# Exploring a minibinder's interface with a plant helical repeat domain

The starting design is a 74-residue minibinder with three helices, set against a tetratricopeptide-like helical domain from a flowering plant (Mesangiospermae). All structures and changes in binding described here come from a computational model, and none has been observed in an experiment.

Target sequence: MIGVTSKQNQAIEEEEDGSDLMKQATEAVDDLYRIRDTYFPSDANDKINKLQSQSQIALNLLDSVPPEERKLATQRATYEYLRGKILDVFPEYSKKAEDHLSKAVKLNPSLADAWLCLGNCIWKKGDLPATRNCFTLALSKGPNKRILSQLSMLERRMAQGKKHYLLSKMPFSSLRFG

Starting binder: MSEEYLELLKDFFELIFEILPEQGIELSESQKRRILELYKRYKPFVKLLIRLDEEFEALIDHFIEKVKEIIKSN

The predicted pose of the binder on its target:
């Protein structure tokens, strides 16, 4: 009993400990993207510099993950996903980001977040049909409001009236002052 | 690509000045100038950084929050 309990606890601890650096890297990538979405200083170059420094923090964490914690296909998929997502935080389309994200989905086709990120990466180079395929595959892995929102934005952009759609989604009618 | 978002930012800026009077809110000249300064401040973000619709929506959410702050301050 002790040996089985210790092995299961070690496997759970190893999964959490083995993914501890991966969890820290994931949190650093989440922080990076929170900065992308919420940090708007008076000088846009300060945001660029902040993204550069935070992306390096995330890359350093990811590079600290030992090779033996990246030998399972699912572990390698997560590593490739995080690396591609870090590279994709910048405005310019990155072929390196696409290559890493493509590896991630090949290694783990069930990783919805990697399909979503790959779609966003491909969106930047203007291949909207391929973007839609990525988002559709991401959504096929289970219900997800963020993925559905992205697919809806893309589909309306691909149809006509996308300018009107973006403005109509903004909460102008809910702007209450006073 | 960035031209589209710049046009949308301009449209949103102009829409603010249509919506606020409809809600009974009269802006002081100082408040109008501060809102114009926000618009000018956000143009480089659009040019340099925004490439996806979700990023543009995040900027607009931020812009809305700043306008609310301006309206509530004197």
């Amino acid at each position: 009993m002790i040996g089985v309990t210790s092995k299961q606890n070690q496997a759970i601890e190893e999964e959490e400990d083995g993914s501890d650096l991966m969890k820290q890297a994931t949190e650093a990538v989440d922080d990076l993207y929170r900065i992308r979405d919420t940090y708007f200083p008076s000088d846009a170059n300060d945001k660029i510099n902040k993204l550069q420094s935070q992306s390096q923090i995330a890359l350093n964490l990811l590079d600290s993950v030992p090779p033996e914690e990246r030998k399972l296909a699912t572990q390698r998929a997560t590593y490739e996903y995080l690396r591609g997502k870090i590279l994709d935080v910048f405005p310019e389309y990155s072929k390196k980001a696409e290559d890493h994200l493509s590896k991630a989905v090949k290694l783990n086709p069930s990783l919805a977040d990697a399909w979503l990120c790959l779609g966003n990466c491909i969106w930047k180079k203007g291949d909207l049909p391929a973007t839609r395929n990525c988002f559709t595959l991401a959504l096929s892995k289970g219900p997800n409001k963020r993925i559905l929102s992205q697919l809806s934005m893309l589909e309306r952009r691909m149809a006509q009236g996308k300018k009107h759609y973006l403005l109509s989604k903004m909460p102008f009618s809910s702007l209450r002052f006073g | 690509m960035s031209e589209e978002y710049l046009e949308l930012l301009k449209d949103f800026f102009e829409l603010i000045f249509e919506i606020l009077p409809e809600q009974g809110i009269e802006l002081s000249e100082s408040q109008k100038r501060r809102i114009l300064e926000l618009y000018k401040r956000y143009k480089p973000f659009v040019k340099l950084l925004i490439r996806l619709d979700e990023e543009f929506e995040a900027l607009i959410d931020h812009f809305i929050e700043k306008v609310k702050e301006i309206i509530k301050s004197n």

The binder's first helix runs along the target's C-terminal stretch, from Arg157 to Phe177. Its second helix covers the target's Phe40, Lys47 and Ile48, and the following loop reaches target Pro91 and Trp123. The third helix starts with acidic residues facing target Arg36 and Arg157, then passes target Phe40 and Met170 on its way to Phe177.

A script picks the changes. Each variant is built on the best design so far, called the baseline, and compared with it.

## Polar contacts on the outer helices

With Q23D+E55Q, predicted affinity falls sharply. In the baseline, binder Gln23 hydrogen-bonds to the backbone of target Leu175, and binder Glu55 forms a salt bridge with target Arg36. Aspartate is shorter than glutamine and lacks its hydrogen-bond donor, while glutamine at 55 has no charge to pair with arginine. Either loss could matter, and the model finds no reliable placement for the variant.

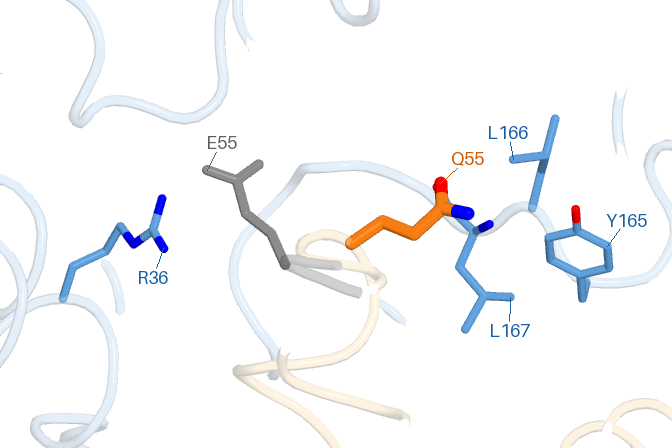
E55Q near target Arg36, Tyr165, Leu166 and Leu167, with the old side chain in gray, the new one in orange and target residues in blue. The close-ups each come from a single predicted structure, whose polar contacts are dashed; a bond that most other predictions lack is treated as absent in the text.

E57D+L59V is predicted to bind much more weakly. Binder Asp57 keeps the contact with target Met153 and adds a hydrogen bond to target Tyr165 and a salt bridge to Lys169. Binder Val59 still meets target Phe40. Elsewhere the packing shifts, with binder Leu48 leaving target Ile48 and binder Ile64 leaving target Leu175. The new polar contacts may not make up for that disturbance.

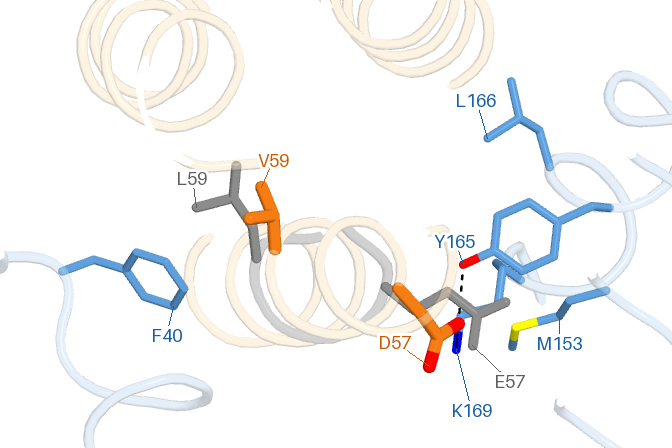
E57D+L59V with target Phe40, Met153, Tyr165, Leu166 and Lys169.

Computed binding also drops steeply for E4N+L59I. Binder Glu4 pairs with target Arg157 and Lys162, whereas the shorter, neutral asparagine holds no lasting contact. Binder Ile59 stays on target Phe40. The missing salt bridges are a plausible cause, but this variant also introduces a beta-branched residue at 59, a shape that helices accommodate less readily than leucine.

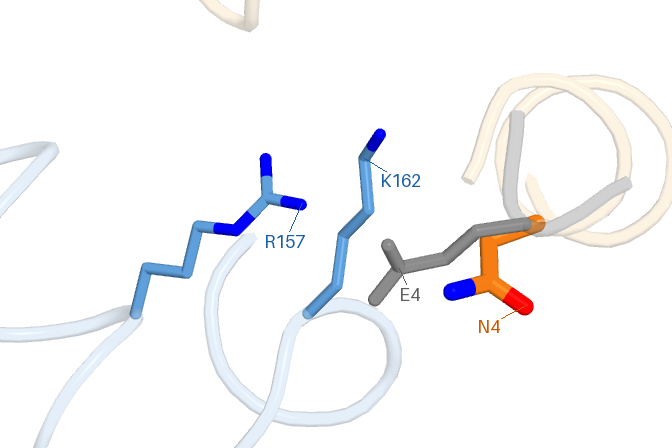
E4N with target Arg157 and Lys162.

## The central loop and the first helix

L52I+K72N raises predicted affinity and becomes the baseline. Binder Ile52 rests on target Asn120, Trp123 and Lys124, just as leucine did, and position 72 has no persistent contact before or after. Binder Phe12 gains target Met170, while binder Leu15 loses target Phe172. Isoleucine may fit the loop a little differently, but the contacts offer no clear explanation.

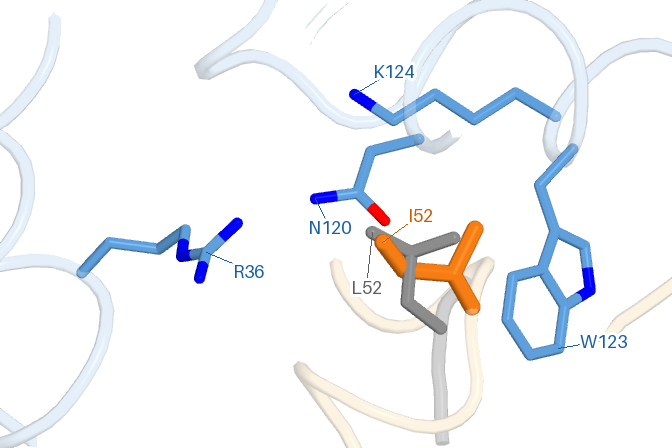
L52I with target Arg36, Asn120, Trp123 and Lys124.

K10E+L20I is far less likely to bind, by the model, which cannot settle on a bound arrangement. Binder Lys10 has no stable partner on the target, and binder Leu20 lies against target Phe177. One change reverses a charge and the other reshapes a hydrophobic side chain, yet neither obviously accounts for so large a drop.

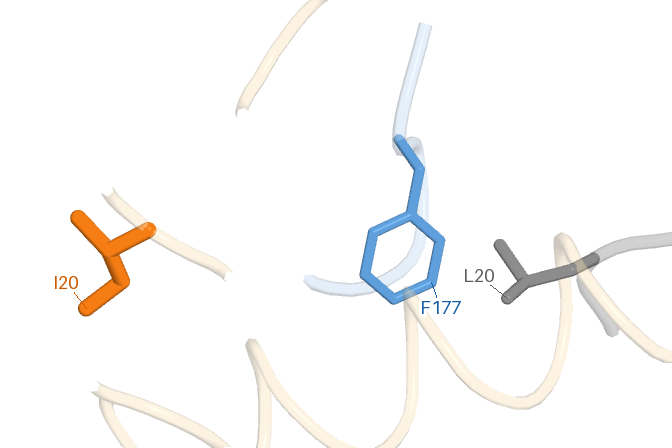
L20I beside target Phe177, with the variant overlaid on the earlier design's pose.

L15Q+L59V is expected to hurt badly and gives no dependable pose. Binder Leu15 now sits against target Met170, so glutamine would bring a polar amide to a greasy contact. Valine at binder position 59 also offers target Phe40 less surface than leucine does.

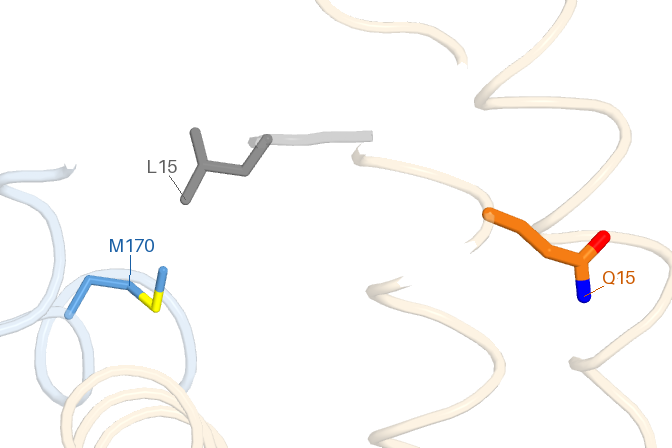
L15Q beside target Met170, superimposed on the earlier design's pose.

## Around target Phe40 and Pro91

For L15Q+R41K+F45Y, computed binding goes far down, and the complex is too uncertain to inspect. Besides the polar substitution at 15, the variant alters binder Arg41, which hydrogen-bonds to the backbone of target Phe40, and binder Phe45, which nestles among target Phe40, Pro41, Ala44 and Lys47. Lysine may not reproduce arginine's bond, and tyrosine's hydroxyl may not fit the site.

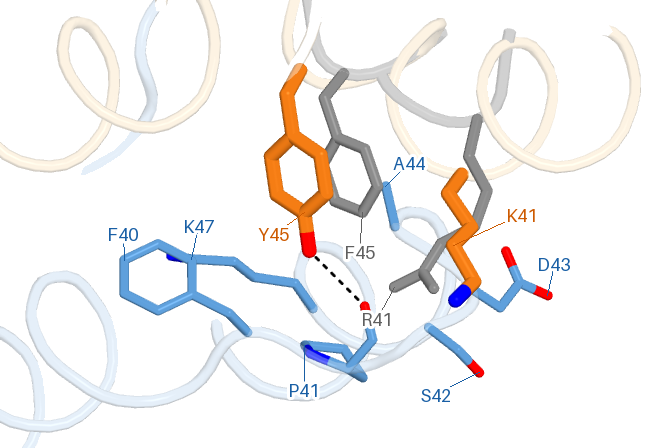
F45Y and R41K with target Phe40, Pro41, Ser42, Asp43, Ala44 and Lys47.

Predicted affinity falls a long way with R51Q+F56Y, again without a trustworthy pose. In the baseline, binder Arg51 lies on target Pro91 and binder Phe56 on target Tyr165. Glutamine gives up length and charge, and tyrosine adds a hydroxyl that needs water or a bonding partner. Their effects cannot be separated here.

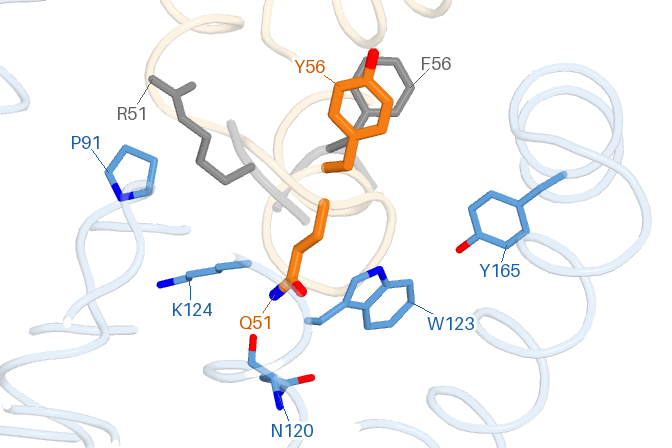
R51Q+F56Y with target Pro91, Asn120, Trp123, Lys124 and Tyr165.

The model rates F45T+A58Y much less likely to bind and cannot place it with confidence. Threonine is too small to cover the surface that the binder's Phe45 ring occupies. At binder position 58, a bulky tyrosine replaces the alanine next to target Asp37. The lost ring seems a likely problem, though the added one could contribute.

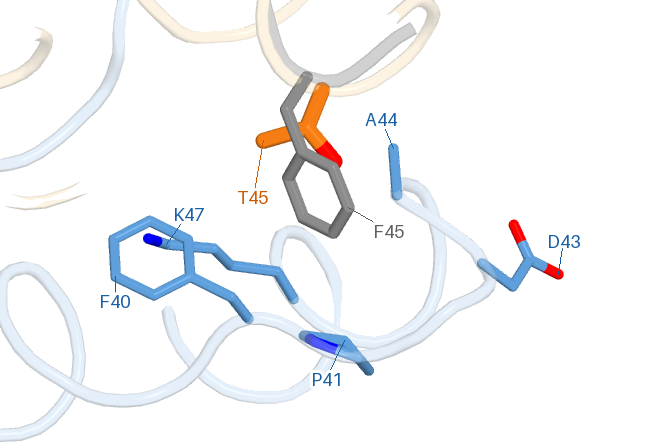
F45T with target Phe40, Pro41, Asp43, Ala44 and Lys47.

## The third helix and its neighboring contacts

I52R+I64N is predicted to bind far more weakly, with no convincing docked structure. Binder Ile52 borders target Trp123 and Lys124, where arginine would put one positive charge near another. Binder Ile64 touches target Leu175 and Phe177, nonpolar partners that offer asparagine little in return for shedding water.

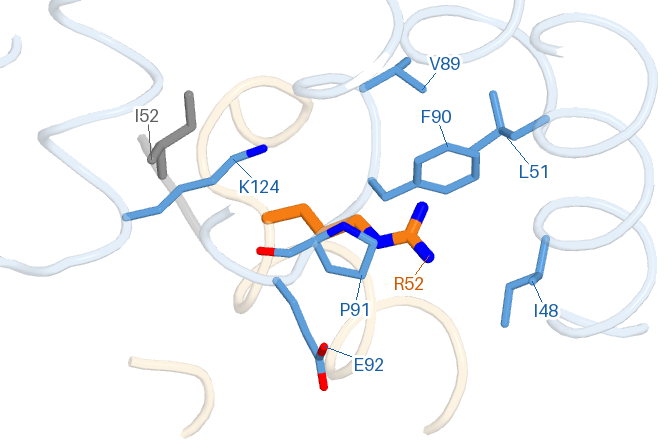
I52R, placed on the earlier design's pose, with target Ile48, Leu51, Val89, Phe90, Pro91, Glu92 and Lys124.

E7M+E54R+L59E sends computed binding sharply down and leaves the pose unresolved. Binder Glu7 forms a salt bridge with target Lys162, which methionine cannot do. Binder Glu54 pairs with target Arg36 and Arg146, so arginine there would likely be repelled. Glutamate at binder position 59 brings a charge to the ring of target Phe40. Any of these could be costly.

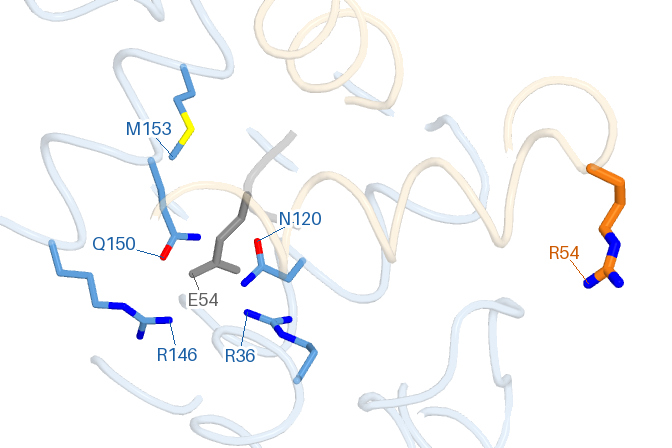
E54R, overlaid on the earlier design's pose, with target Arg36, Asn120, Arg146, Gln150 and Met153.

L20I+L49F is predicted to bind more tightly and takes over as the baseline. Binder Ile20 keeps the contact with target Phe177. Binder Phe49 retains leucine's partners, target Lys47, Ile48 and Pro91, and also reaches target Leu51, while binder Tyr42 gains target Phe40. Fuller packing by the larger ring is a reasonable guess, although the changes arrive together. Ile20 is evidently acceptable in this setting, despite its earlier result alongside K10E.

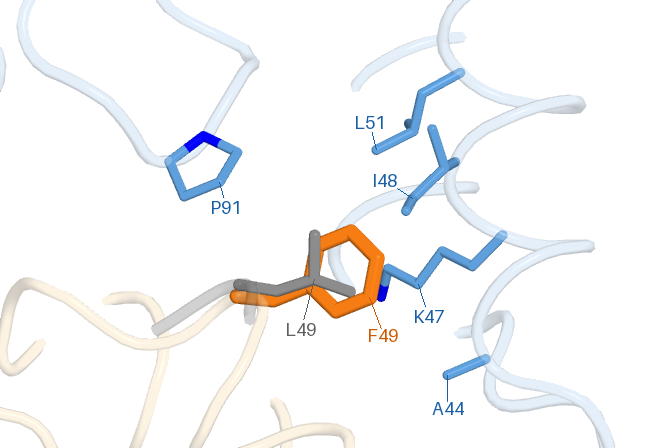
L49F with target Ala44, Lys47, Ile48, Leu51 and Pro91.

With M1R+R51V+L59M, predicted affinity plunges and no reliable complex emerges. Binder Met1 only grazes target Lys162, but arginine would bring a like charge near it. Binder Arg51 now has a salt bridge to target Glu92 as well as its Pro91 contact, and valine cannot make that bridge. Methionine at binder position 59 stays hydrophobic but may sit differently on target Phe40.

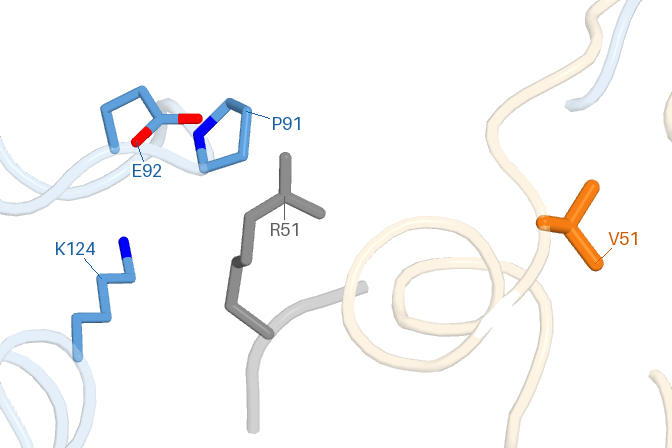
R51V, superimposed on the earlier design's pose, with target Pro91, Glu92 and Lys124.

## The target's tail and Asp37

I25L+A58T is expected to hurt considerably, and its placement is uncertain. Binder Ile25 leans on target Phe177, and binder Ala58 on target Asp37. Leucine may change the fit of the binder's loop, and threonine is less comfortable in a helix than alanine. The contacts alone do not explain such a large effect from modest changes.

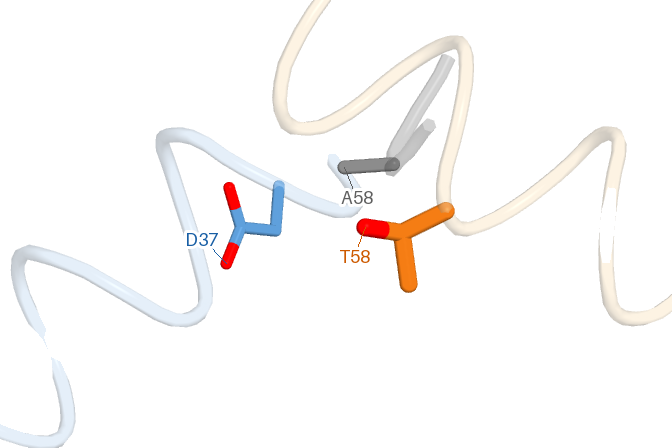
A58T beside target Asp37, laid over the earlier design's pose.

Computed binding goes up with K10E+I19K+K66E, making it the new baseline. Binder positions 10 and 66 have no sustained target contact in either form. Binder Ile19 touches target Phe172, Leu175 and Phe177, whereas lysine only brushes Phe172. Binder Arg41 gains target Pro41 and binder Asp53 gains target Met153, but binder Glu54 loses its hydrogen bond to target Asn120 and comes close to the like-charged Asp37.

These mixed shifts do not explain the gain. The binder's more negative net charge might suit the basic target surface. Notably, K10E and L20I now coexist in an improved design, so their earlier result appears to depend on context.

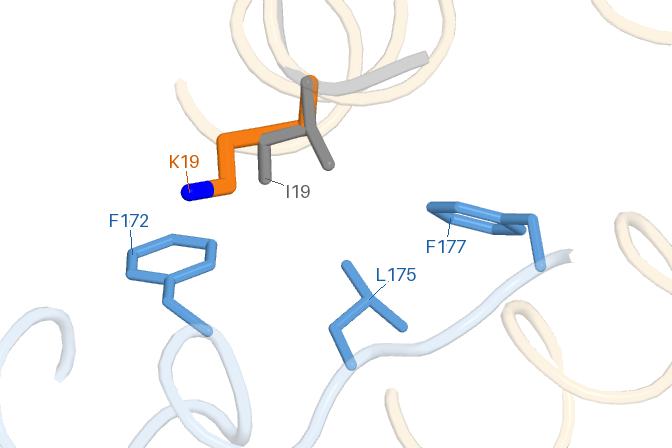
I19K with target Phe172, Leu175 and Phe177.

L48I+A58R leaves predicted affinity about the same, so the baseline stands. Binder position 48 barely reaches target Ala44 and Pro91 with either side chain. Binder Arg58 lies against target Asp37 as alanine did, without forming a salt bridge, and binder Asp53 loses its contact with target Met153. Size alone therefore seems not to be the obstacle at 58, perhaps because arginine is flexible and suits a helix.

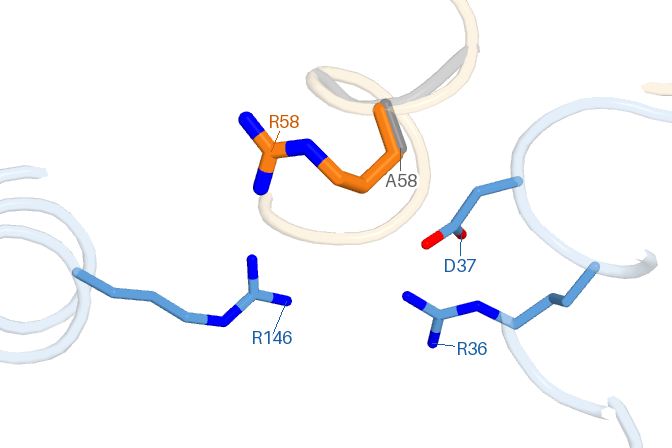
A58R with target Arg36, Asp37 and Arg146.

## What this target wants from a binder

The best design carries K10E+I19K+L20I+L49F+L52I+K66E+K72N. It is predicted to bind much more tightly than the start, and the model is confident in its interface.

Final binder: MSEEYLELLEDFFELIFEKIPEQGIELSESQKRRILELYKRYKPFVKLFIRIDEEFEALIDHFIEEVKEIINSN

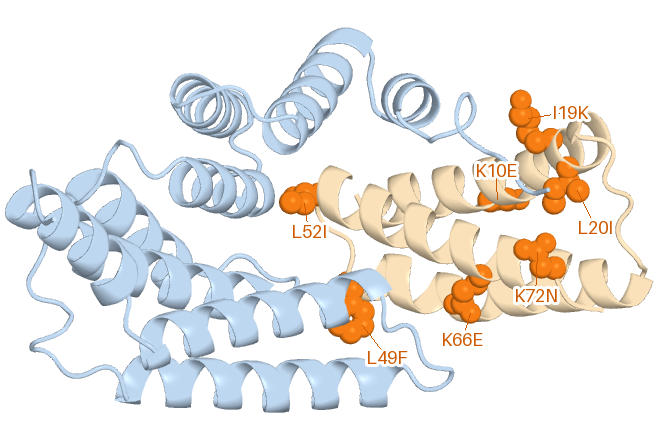
The whole final complex, with the target in pale blue, the binder in pale orange and side chains that differ from the start as orange spheres.

The predictions favor a broad hydrophobic face. On the binder, that means phenylalanines at 45 and 49 over the target's Phe40 to Leu51 region, leucine at 59 on target Phe40, and isoleucine at 52 against target Trp123. Nonpolar binder residues at 12, 15, 20, 25, 60, 64, 67 and 71 hold the target's tail from Met170 to Phe177.

Around that face, the model favors complementary charges: binder acids at 4, 7, 53, 54 and 55 for target Arg157, Lys162, Arg36, Arg146 and Lys124, and binder Arg51 for target Glu92. Binder Gln23, Arg41 and His62 add hydrogen bonds to the target's backbone.

The predictions argue against removing or reversing those charges, putting polar residues at binder positions 15, 52 or 64, and replacing Phe45 or Leu59. There is more apparent freedom at 10, 19, 48, 66 and 72, and position 58 accepts alanine or arginine. Since every variant combines changes, these preferences are inferences about individual positions and may shift with the surrounding sequence.